A lysine stands out on the surface where this nanobody sits: a long, positively charged side chain beside a proline, in a loop at the edge of greasier ground. The target is VRR-NUC domain-containing protein, from a family with a nuclease-type fold.

Target sequence: MQRENDIERYLVKQMKDLGALCLKWTSPGTRGVPDRIVIYANHVYFVELKAPGKKPRADQVLMIEKIKDRGGEVFVISTKEEVKRFVDNLEDDREEADREYYDWIDERDQDEWFADEED

Starting nanobody sequence: QVQLQESGGGLVQAGGSLRLSCTASGRTDDIDDMGWFRQAPGKEREFVATVELESDEIDYADSVKGRFTISRDNAKNTVYLQMNSLKPEDTAVYYCAAIFFTEGAGITFILYWGQGTQVTVSS

The two are predicted to dock like this:
Amino acid sequence: MQRENDIERYLVKQMKDLGALCLKWTSPGTRGVPDRIVIYANHVYFVELKAPGKKPRADQVLMIEKIKDRGGEVFVISTKEEVKRFVDNLEDDREEADREYYDWIDERDQDEWFADEED
Amino acid sequence: QVQLQESGGGLVQAGGSLRLSCTASGRTDDIDDMGWFRQAPGKEREFVATVELESDEIDYADSVKGRFTISRDNAKNTVYLQMNSLKPEDTAVYYCAAIFFTEGAGITFILYWGQGTQVTVSS
Repeated sequence: MQRENDIERYLVKQMKDLGALCLKWTSPGTRGVPDRIVIYANHVYFVELKAPGKKPRADQVLMIEKIKDRGGEVFVISTKEEVKRFVDNLEDDREEADREYYDWIDERDQDEWFADEED
Repeated sequence: QVQLQESGGGLVQAGGSLRLSCTASGRTDDIDDMGWFRQAPGKEREFVATVELESDEIDYADSVKGRFTISRDNAKNTVYLQMNSLKPEDTAVYYCAAIFFTEGAGITFILYWGQGTQVTVSS
């Protein structure tokens, strides 16, 4: 049976291997903030960790809703398999950002090429 | 999907008691938790109490422990909040909530709200 600490250690290792920041989040005076802030490839993610079979408490549910209402991305992760899916999501977001950047460069170069066009 | 109807709010003197009720209708079989939140004027909504419907596991905010009791009537899809030893600080709109957990790339949830019922505690 996986424990929450085992899952957190696995997440931290996976983020280190990926080159992502994975920092504990504490907010004195505010209850229910997610456990971790993850920063990778122009994205910020919030991660709440739970032992398998455990669900967020109601105060955590409310805080997660407040974060999502303001555009935050929040993941509740309770297994190593879910960590692996989170890594996949981060890599997909990075690949999409890379594609958008190269498309922008290519589009810019095409516009200049067409603007210089001669008959 | 799920509709929640609260009742039982009102005006009460400090030290008094009120009992709130919330009845769920619609797709109620899949609700994981039901409970109560509150919002005082000019403040953010805050957690008060919940019960997990499958296990009867109950949780309270520290500020209400020992004074408030959540209970339920499974036959009527109804949860109750017995509020004793009320203080002026308990003045708020009280919202019933239902939480439905689902699975995706992790644990996700849907949070349903009632319309709210006013509780006013005079000194």

Residues are numbered sequentially along each chain. The structures and the binding effects described here all come from computation; none has been measured, and whether any of these designs really binds is unknown.

The lysine is target Lys55. In the starting model, binder Asp33 (CDR1) and Glu52 (CDR2) form salt bridges with it, while Phe101 (CDR3) lies against it, Pro56 and Val61. Nearby, binder Ile99 and Phe109 cover a nonpolar helix face around Val61 and Ile64. Further along CDR3, Ile107 meets strand residue Val76. Framework residues Phe37, Phe47 and Trp113 add contacts around Ala58 and Leu62, and Glu44 pairs with Lys66. The starting nanobody is the first parent; each candidate is compared with the parent of the moment.

## Candidate 1: I99V + I107F

Both mutations are in CDR3. In the parent, Ile99 rests on target Val61, and Ile107 touches Val76 while sharing a backbone-to-backbone hydrogen bond with it. For the I99V + I107F variant, predicted binding to the target probably deteriorates, by a large margin. The model gives no dependable placement for either new side chain, so the contacts cannot explain the result. Phenylalanine is bulkier than isoleucine and may fit poorly beside Val76. The parent is unchanged.

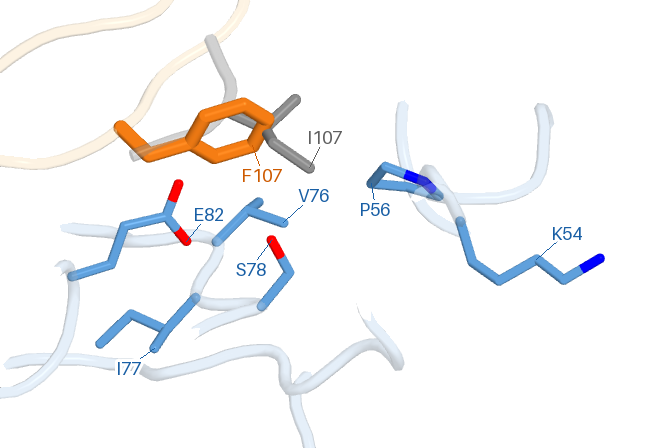
Close-up of I107F with target residues Lys54, Pro56, Val76, Ile77, Ser78 and Glu82; the old side chain is gray, the new one orange and the target's residues blue. The close-ups each come from a single predicted structure, whose polar contacts are dashed; a bond that most other predictions lack is treated as absent in the text.

## Candidate 2: D30E + G106F

Asp30, in CDR1, has no lasting contact with the target. Gly106, in CDR3, has no side chain to offer and only grazes target Val76 and Glu82. The complex between the target and the D30E + G106F variant is predicted to bind more tightly than the parent. Glu30 still has no lasting contact, but Phe106 now lies against Phe75, Ile77, Glu82, Arg85 and Phe86. The backbone of Ala105 gains a hydrogen bond to Arg85, while Ile107 loses its backbone bond with Val76. The likely reason is that a large aromatic ring covers nonpolar surface that glycine leaves bare. This candidate becomes the parent.

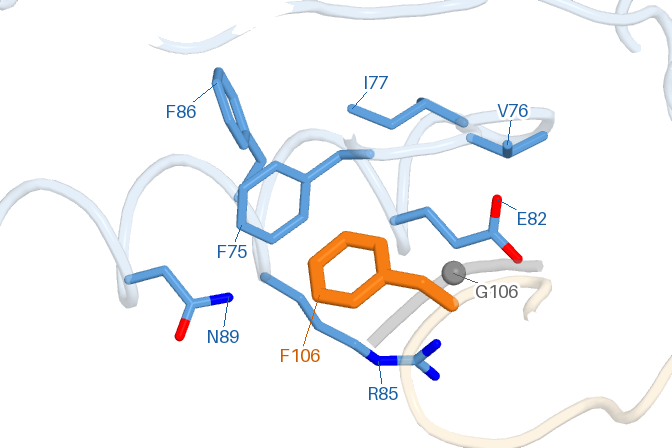
Close-up of G106F with target residues Phe75, Val76, Ile77, Glu82, Arg85, Phe86 and Asn89.

## Candidate 3: D32A + T50Q + F109R

Asp32 (CDR1) makes only marginal contact with target Lys55, Thr50 (CDR2) sits against Ala58, and Phe109 (CDR3) covers Val61, Ile64 and Glu65. The computed annotation for the binder: D32A + T50Q + F109R makes it bind the target much worse. None of the new side chains is placed reliably, and the mutations cannot be separated. One plausible contributor is the charged arginine, which suits the nonpolar Val61 and Ile64 less well than phenylalanine does. The parent stays.

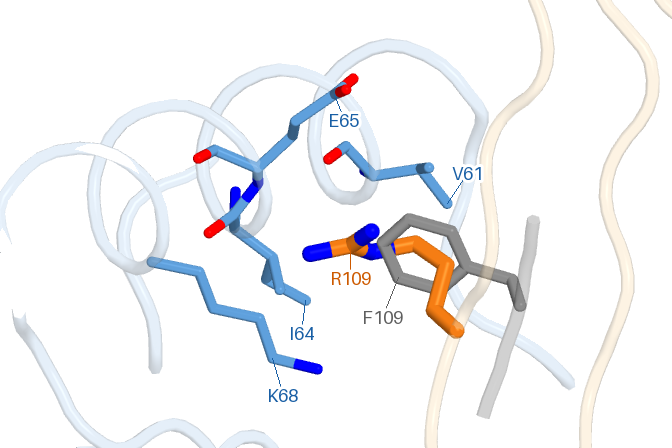
Close-up of F109R with target residues Val61, Ile64, Glu65 and Lys68.

## Candidate 4: G104D + F106V + L111F

All three positions are in CDR3. Gly104 lightly touches target Arg85, Phe106 spans Phe75, Ile77, Glu82, Arg85 and Phe86, and Leu111 brushes Val61 and Glu65. The model says G104D + F106V + L111F greatly weakens the interface with the target. It offers no trustworthy new contacts. Valine is much smaller than phenylalanine and probably covers less of the patch, though the other changes may contribute. The parent is kept.

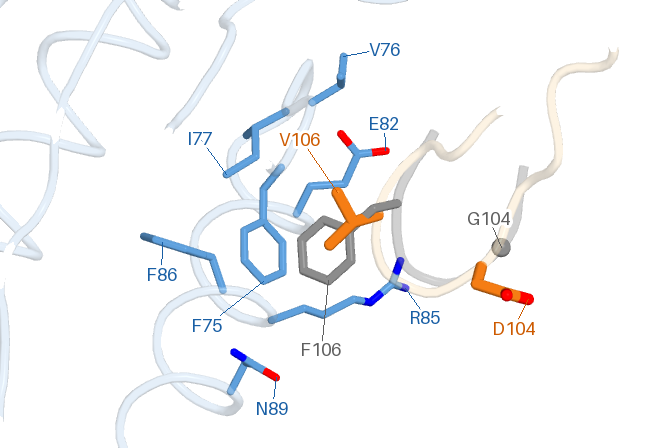
Close-up of F106V and G104D with target residues Phe75, Val76, Ile77, Glu82, Arg85, Phe86 and Asn89.

## Candidate 5: F106L + F109L

Here both CDR3 phenylalanines become leucine: Phe106, on the Phe75–Phe86 patch, and Phe109, on Val61, Ile64 and Glu65. The F106L + F109L variant probably binds far less strongly, according to the prediction. Leu106 keeps Phe75 and Phe86 and reaches Asn89, but loses Ile77, Glu82 and Arg85. Leu109 keeps Val61 and Ile64, and its backbone hydrogen-bonds to Lys68. Glu52 gains a salt bridge with Lys55 and Leu111 settles on Glu65, yet Asp62 loses its salt bridge with Arg31, and Phe47 and Thr50 lose contacts at Asp59 and Ala58. Leucine is still greasy, so the missing aromatic rings are a likely part of the cost. The parent does not change.

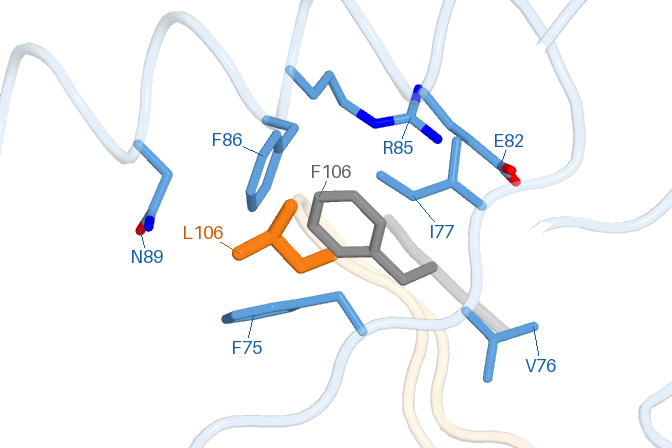
Close-up of F106L with target residues Phe75, Val76, Ile77, Glu82, Arg85, Phe86 and Asn89.

## Candidate 6: I99V + F101Y + A105R

In this parent, Ile99 touches target Ala58 and Val61, Phe101 covers Lys55, Pro56 and Val61, and Ala105 holds Arg85 through its backbone. For the I99V + F101Y + A105R variant, predicted binding to the target probably deteriorates. Val99 keeps only a slight touch on Val61. Tyr101 retains its predecessor's contacts and adds a side-chain hydrogen bond to the backbone of Pro56. Arg105 keeps the backbone bond and lies against Arg85, while Leu111 gains contact with Glu65. Two positive charges side by side at Arg85 may be unfavorable. The parent carries on.

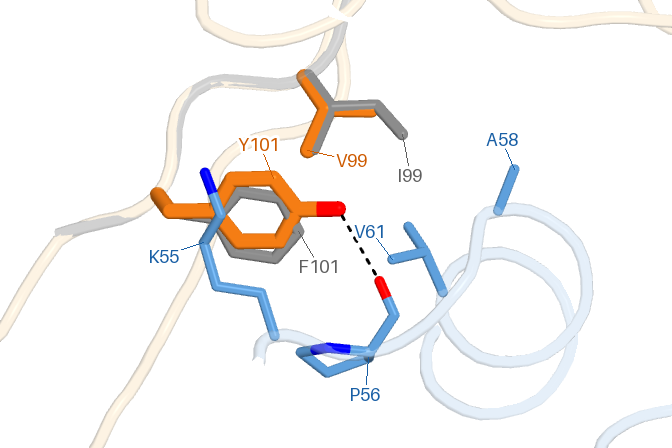
Close-up of F101Y and I99V with target residues Lys55, Pro56, Ala58 and Val61.

## Candidate 7: F101Q + F106Y

Phe101 lies on target Lys55, Pro56 and Val61; Phe106 fills the patch from Phe75 to Phe86. The complex between the target and the F101Q + F106Y variant is predicted to bind far less tightly than the parent. Gln101 keeps only Lys55. Tyr106 loses Glu82 but gains side-chain hydrogen bonds to the backbone of Arg85 and Phe86 and to Asn89. Glu52 also gains a salt bridge with Lys55. These polar gains evidently do not compensate in the model; polar glutamine's loss of Pro56 and Val61 is a likely contributor. The parent remains.

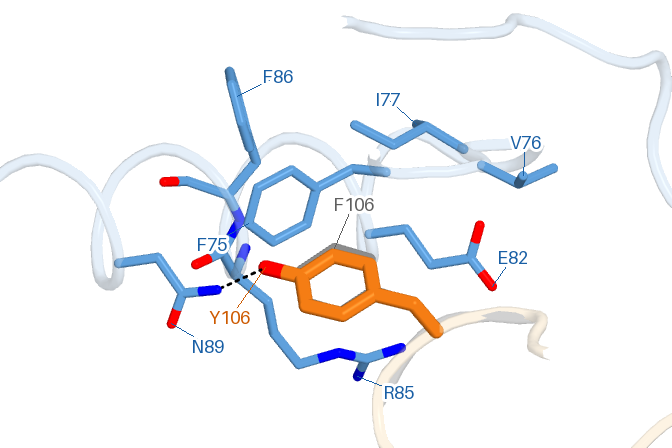
Close-up of F106Y with target residues Phe75, Val76, Ile77, Glu82, Arg85, Phe86 and Asn89.

## Candidate 8: F101N + F106V + F109E

Three CDR3 phenylalanines change together: Phe101 by Lys55, Pro56 and Val61, Phe106 on the Phe75–Phe86 patch, and Phe109 on Val61, Ile64 and Glu65. The computed annotation for the binder: F101N + F106V + F109E makes it bind the target much worse. No new contact can be read with confidence. All three replacements are smaller or more polar than phenylalanine, which probably strips away nonpolar cover. The parent is retained.

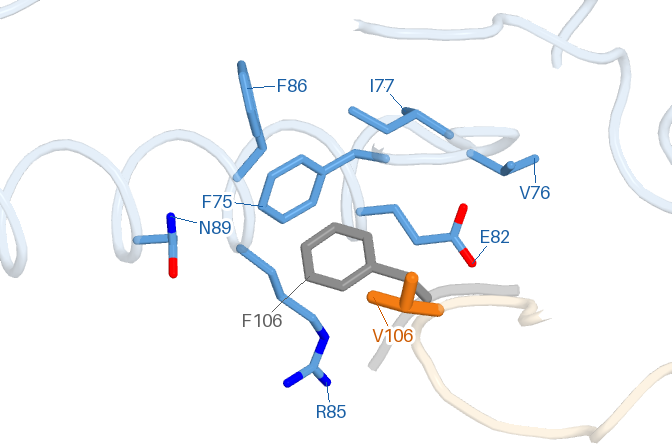
Close-up of F106V with target residues Phe75, Val76, Ile77, Glu82, Arg85, Phe86 and Asn89.

## Candidate 9: F106A + F109L

Phe106 again starts against Phe75, Ile77, Glu82, Arg85 and Phe86, and Phe109 against Val61, Ile64 and Glu65. The model says F106A + F109L greatly weakens the interface with the target. The positions of the new side chains are uncertain. Alanine has little side chain with which to cover the patch, a probable part of the loss. The parent stands.

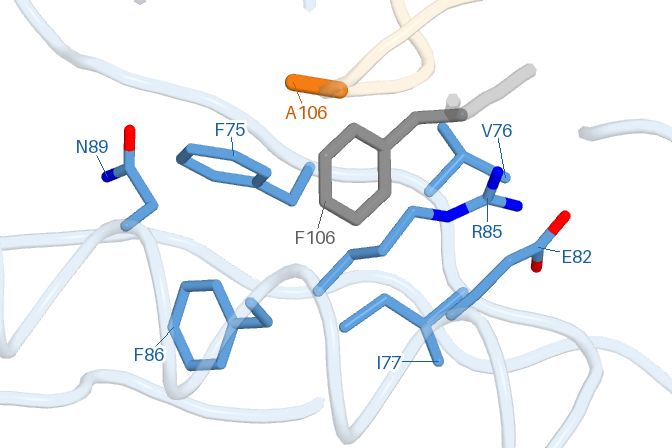
Close-up of F106A with target residues Phe75, Val76, Ile77, Glu82, Arg85, Phe86 and Asn89.

## Candidate 10: G104P + A105F

Gly104 lightly touches target Arg85, and Ala105 hydrogen-bonds to it through the backbone. The G104P + A105F variant probably binds less strongly, by the model's estimate. Pro104 still only grazes Arg85; Phe105 keeps the backbone bond and adds side-chain contact with the same arginine. The contacts do not explain the decline. The parent is not replaced.

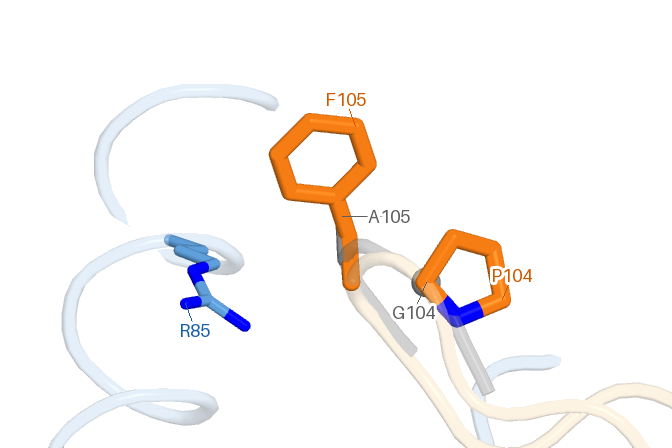
Close-up of A105F and G104P with target residue Arg85.

## Candidate 11: F100T + A105E + I107L

Phe100 has no lasting target contact, Ala105 holds Arg85 by its backbone, and Ile107 rests on Val76. For the F100T + A105E + I107L variant, predicted binding to the target probably improves. Thr100 remains without a lasting contact. Glu105 keeps the backbone bond and lies along Arg85, and Leu107 touches both Lys55 and Val76. Asp33 and Glu52 gain salt bridges with Lys55, and Leu111 gains contact with Glu65. Negative Glu105 beside positive Arg85 is a plausible help, but the three mutations are not isolated. This candidate becomes the parent.

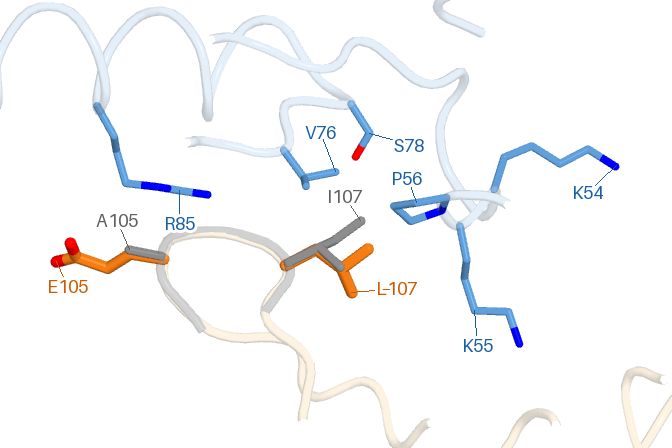
Close-up of I107L and A105E with target residues Lys54, Lys55, Pro56, Val76, Ser78 and Arg85.

## Candidate 12: T50Y + F106V

Thr50 sits on target Ala58, and Phe106 on the Phe75–Phe86 patch. The complex between the target and the T50Y + F106V variant is predicted to bind far less tightly than the parent. Tyr50 reaches Arg57 as well as Ala58, but Val106 has no lasting contact. Asp59 pairs with Arg31, Glu103 pairs with Lys55 and Leu107 touches Pro56, while Asp33 and Glu52 release Lys55. Valine is probably too small to hold the aromatic patch. The parent persists.

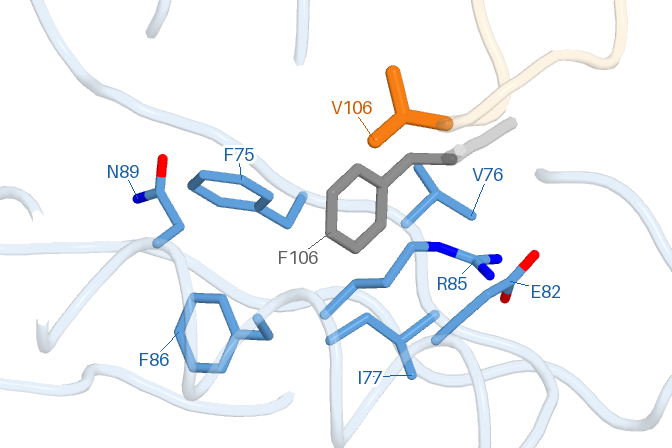
Close-up of F106V with target residues Phe75, Val76, Ile77, Glu82, Arg85, Phe86 and Asn89.

## Candidate 13: D33S + F109L

Asp33 forms a salt bridge with target Lys55, and Phe109 covers Val61 and Ile64. The computed annotation for the binder: D33S + F109L makes it bind the target worse. Ser33 has no lasting contact, whereas Leu109 keeps both of its predecessor's neighbors. Glu52 loses its salt bridge with Lys55, and Leu107 loses contact there too. Removing a negative charge near Lys55 probably matters. The parent is unaltered.

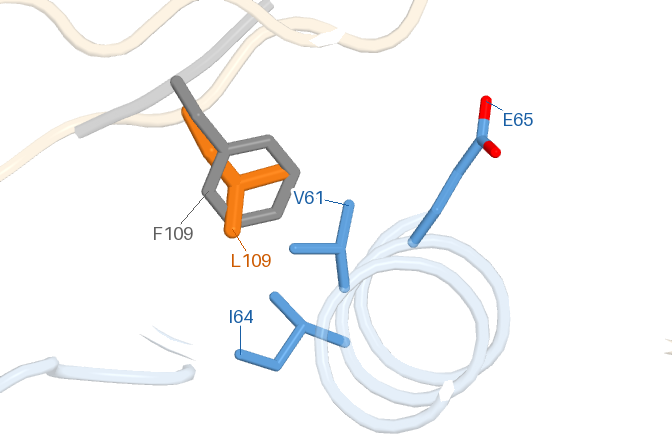
Close-up of F109L with target residues Val61, Ile64 and Glu65.

## Candidate 14: E52R + L107E

Glu52 forms a salt bridge with target Lys55; Leu107 touches Lys55 and Val76. The model says E52R + L107E weakens the interface with the target. Arg52 hydrogen-bonds to the backbone of Pro56. Glu107 pairs with Lys55, stays on Val76 and hydrogen-bonds to Ser78, but sits near Glu82, another negative charge. Asp33 loses its Lys55 salt bridge, and Phe106 loses Ile77. Repulsion between the two glutamates is one likely cost. The parent holds its place.

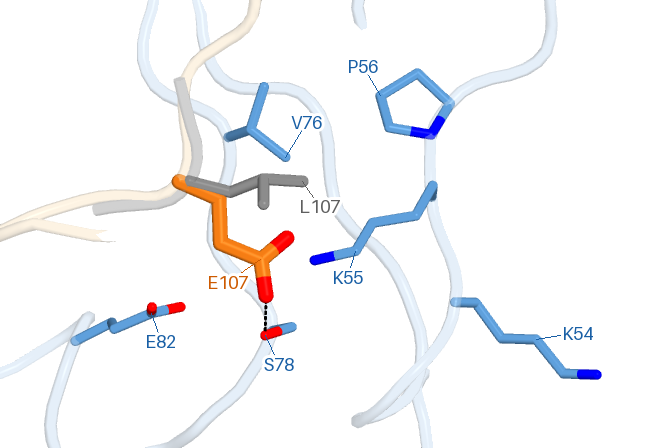
Close-up of L107E with target residues Lys54, Lys55, Pro56, Val76, Ser78 and Glu82.

## Candidate 15: F101N + E105P + F106N

Phe101 covers target Lys55, Pro56 and Val61, Glu105 engages Arg85 with backbone and side chain, and Phe106 covers the Phe75–Phe86 patch. The F101N + E105P + F106N variant probably binds far less strongly, as modelled. The new contacts cannot be resolved. Small, polar asparagines are likely poor substitutes for aromatic rings on nonpolar surface. The parent continues.

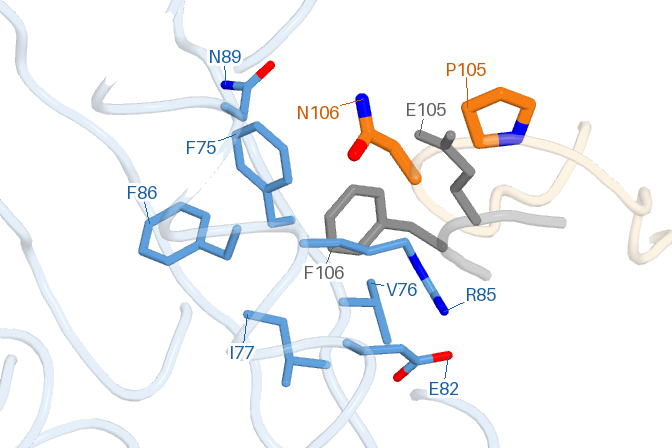
Close-up of F106N and E105P with target residues Phe75, Val76, Ile77, Glu82, Arg85, Phe86 and Asn89.

## Candidate 16: F101Y + E105L

Phe101 lies on target Lys55, Pro56 and Val61; Glu105 lies along Arg85 and bonds to it through the backbone. For the F101Y + E105L variant, predicted binding to the target probably deteriorates. Tyr101 keeps Lys55 and Val61 and exchanges its packing against Pro56 for a side-chain hydrogen bond to that residue's backbone. Leu105 keeps both kinds of contact with Arg85, but it lacks glutamate's negative charge, a likely disadvantage there. The parent is preserved.

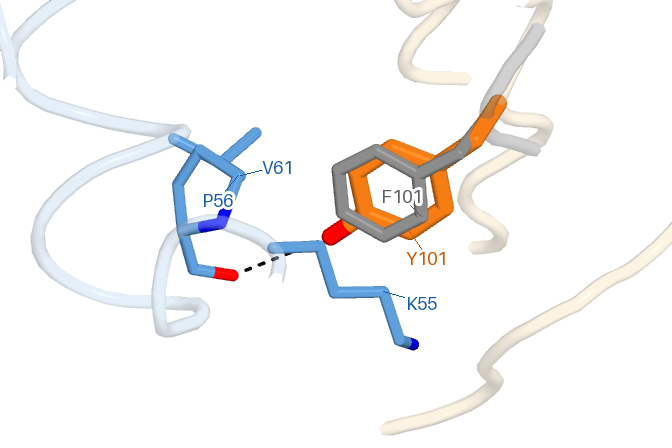
Close-up of F101Y with target residues Lys55, Pro56 and Val61.

## Candidate 17: D59K + F101L + F106Y

Asp59 (CDR2) slightly touches target Arg57, Phe101 covers Lys55, Pro56 and Val61, and Phe106 fills the Phe75–Phe86 patch. The complex between the target and the D59K + F101L + F106Y variant is predicted to bind far less tightly than the parent. Lys59 has no lasting contact, and Leu101 keeps only Lys55. Tyr106 loses Phe86 packing but hydrogen-bonds to the backbone of Arg85 and Phe86 and to Asn89. The smaller, non-aromatic Leu101 probably gives up useful cover. The parent is not displaced.

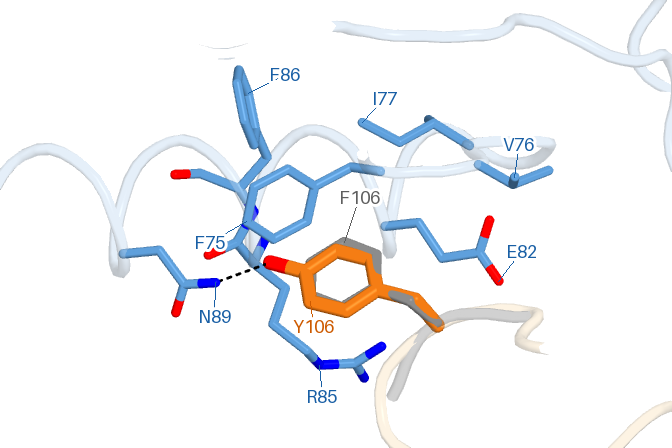
Close-up of F106Y with target residues Phe75, Val76, Ile77, Glu82, Arg85, Phe86 and Asn89.

## The best design and what the target wants

The overall best is candidate 11, which carries D30E, F100T, A105E, G106F and I107L relative to the start. Its predicted binding is far better than the starting design's.

Final nanobody sequence: QVQLQESGGGLVQAGGSLRLSCTASGRTDEIDDMGWFRQAPGKEREFVATVELESDEIDYADSVKGRFTISRDNAKNTVYLQMNSLKPEDTAVYYCAAITFTEGEFLTFILYWGQGTQVTVSS

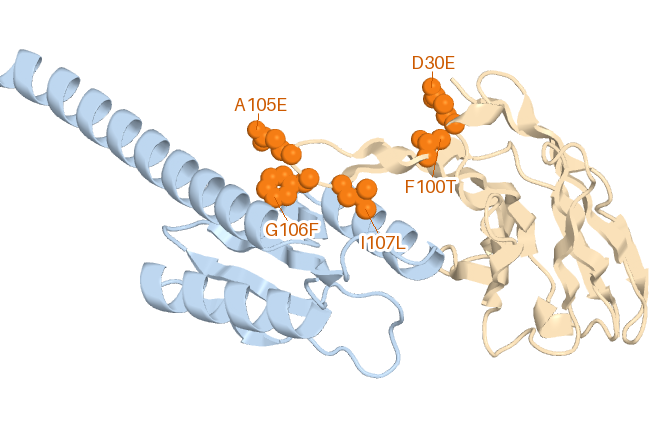
The whole final complex, with the target pale blue, the binder pale orange and the side chains that differ from the start shown as orange spheres.

The predictions favor phenylalanine at binder position 106, over target Phe75, Ile77, Glu82, Arg85 and Phe86. Leucine, valine, alanine, asparagine and even tyrosine all accompany large predicted losses there, though always alongside other mutations.

Phenylalanine is also favored at 101, by Lys55, Pro56 and Val61. Glutamine, asparagine and leucine appear in much weaker candidates; tyrosine appears in milder losses. At 109, by Val61 and Ile64, keep phenylalanine: no candidate with leucine, arginine or glutamate there improves, but none tests the position alone.

For Lys55, keep acids at 33 and 52. Beside Arg85, glutamate at 105 looks best, and arginine, phenylalanine, leucine and proline are less promising. Leucine at 107 suits Val76 and Lys55 in the best design; glutamate there brings a like charge near Glu82. Isoleucine at 99, threonine at 50 and glycine at 104 are the cautious choices, since every candidate changing them is predicted to be weaker, with the blame unassigned.

Overall, the predictions favor broad aromatic cover on the nonpolar patches and negative charge beside Lys55 and Arg85. They advise against shrinking the key phenylalanines, or trusting an added hydrogen bond to make up for lost cover.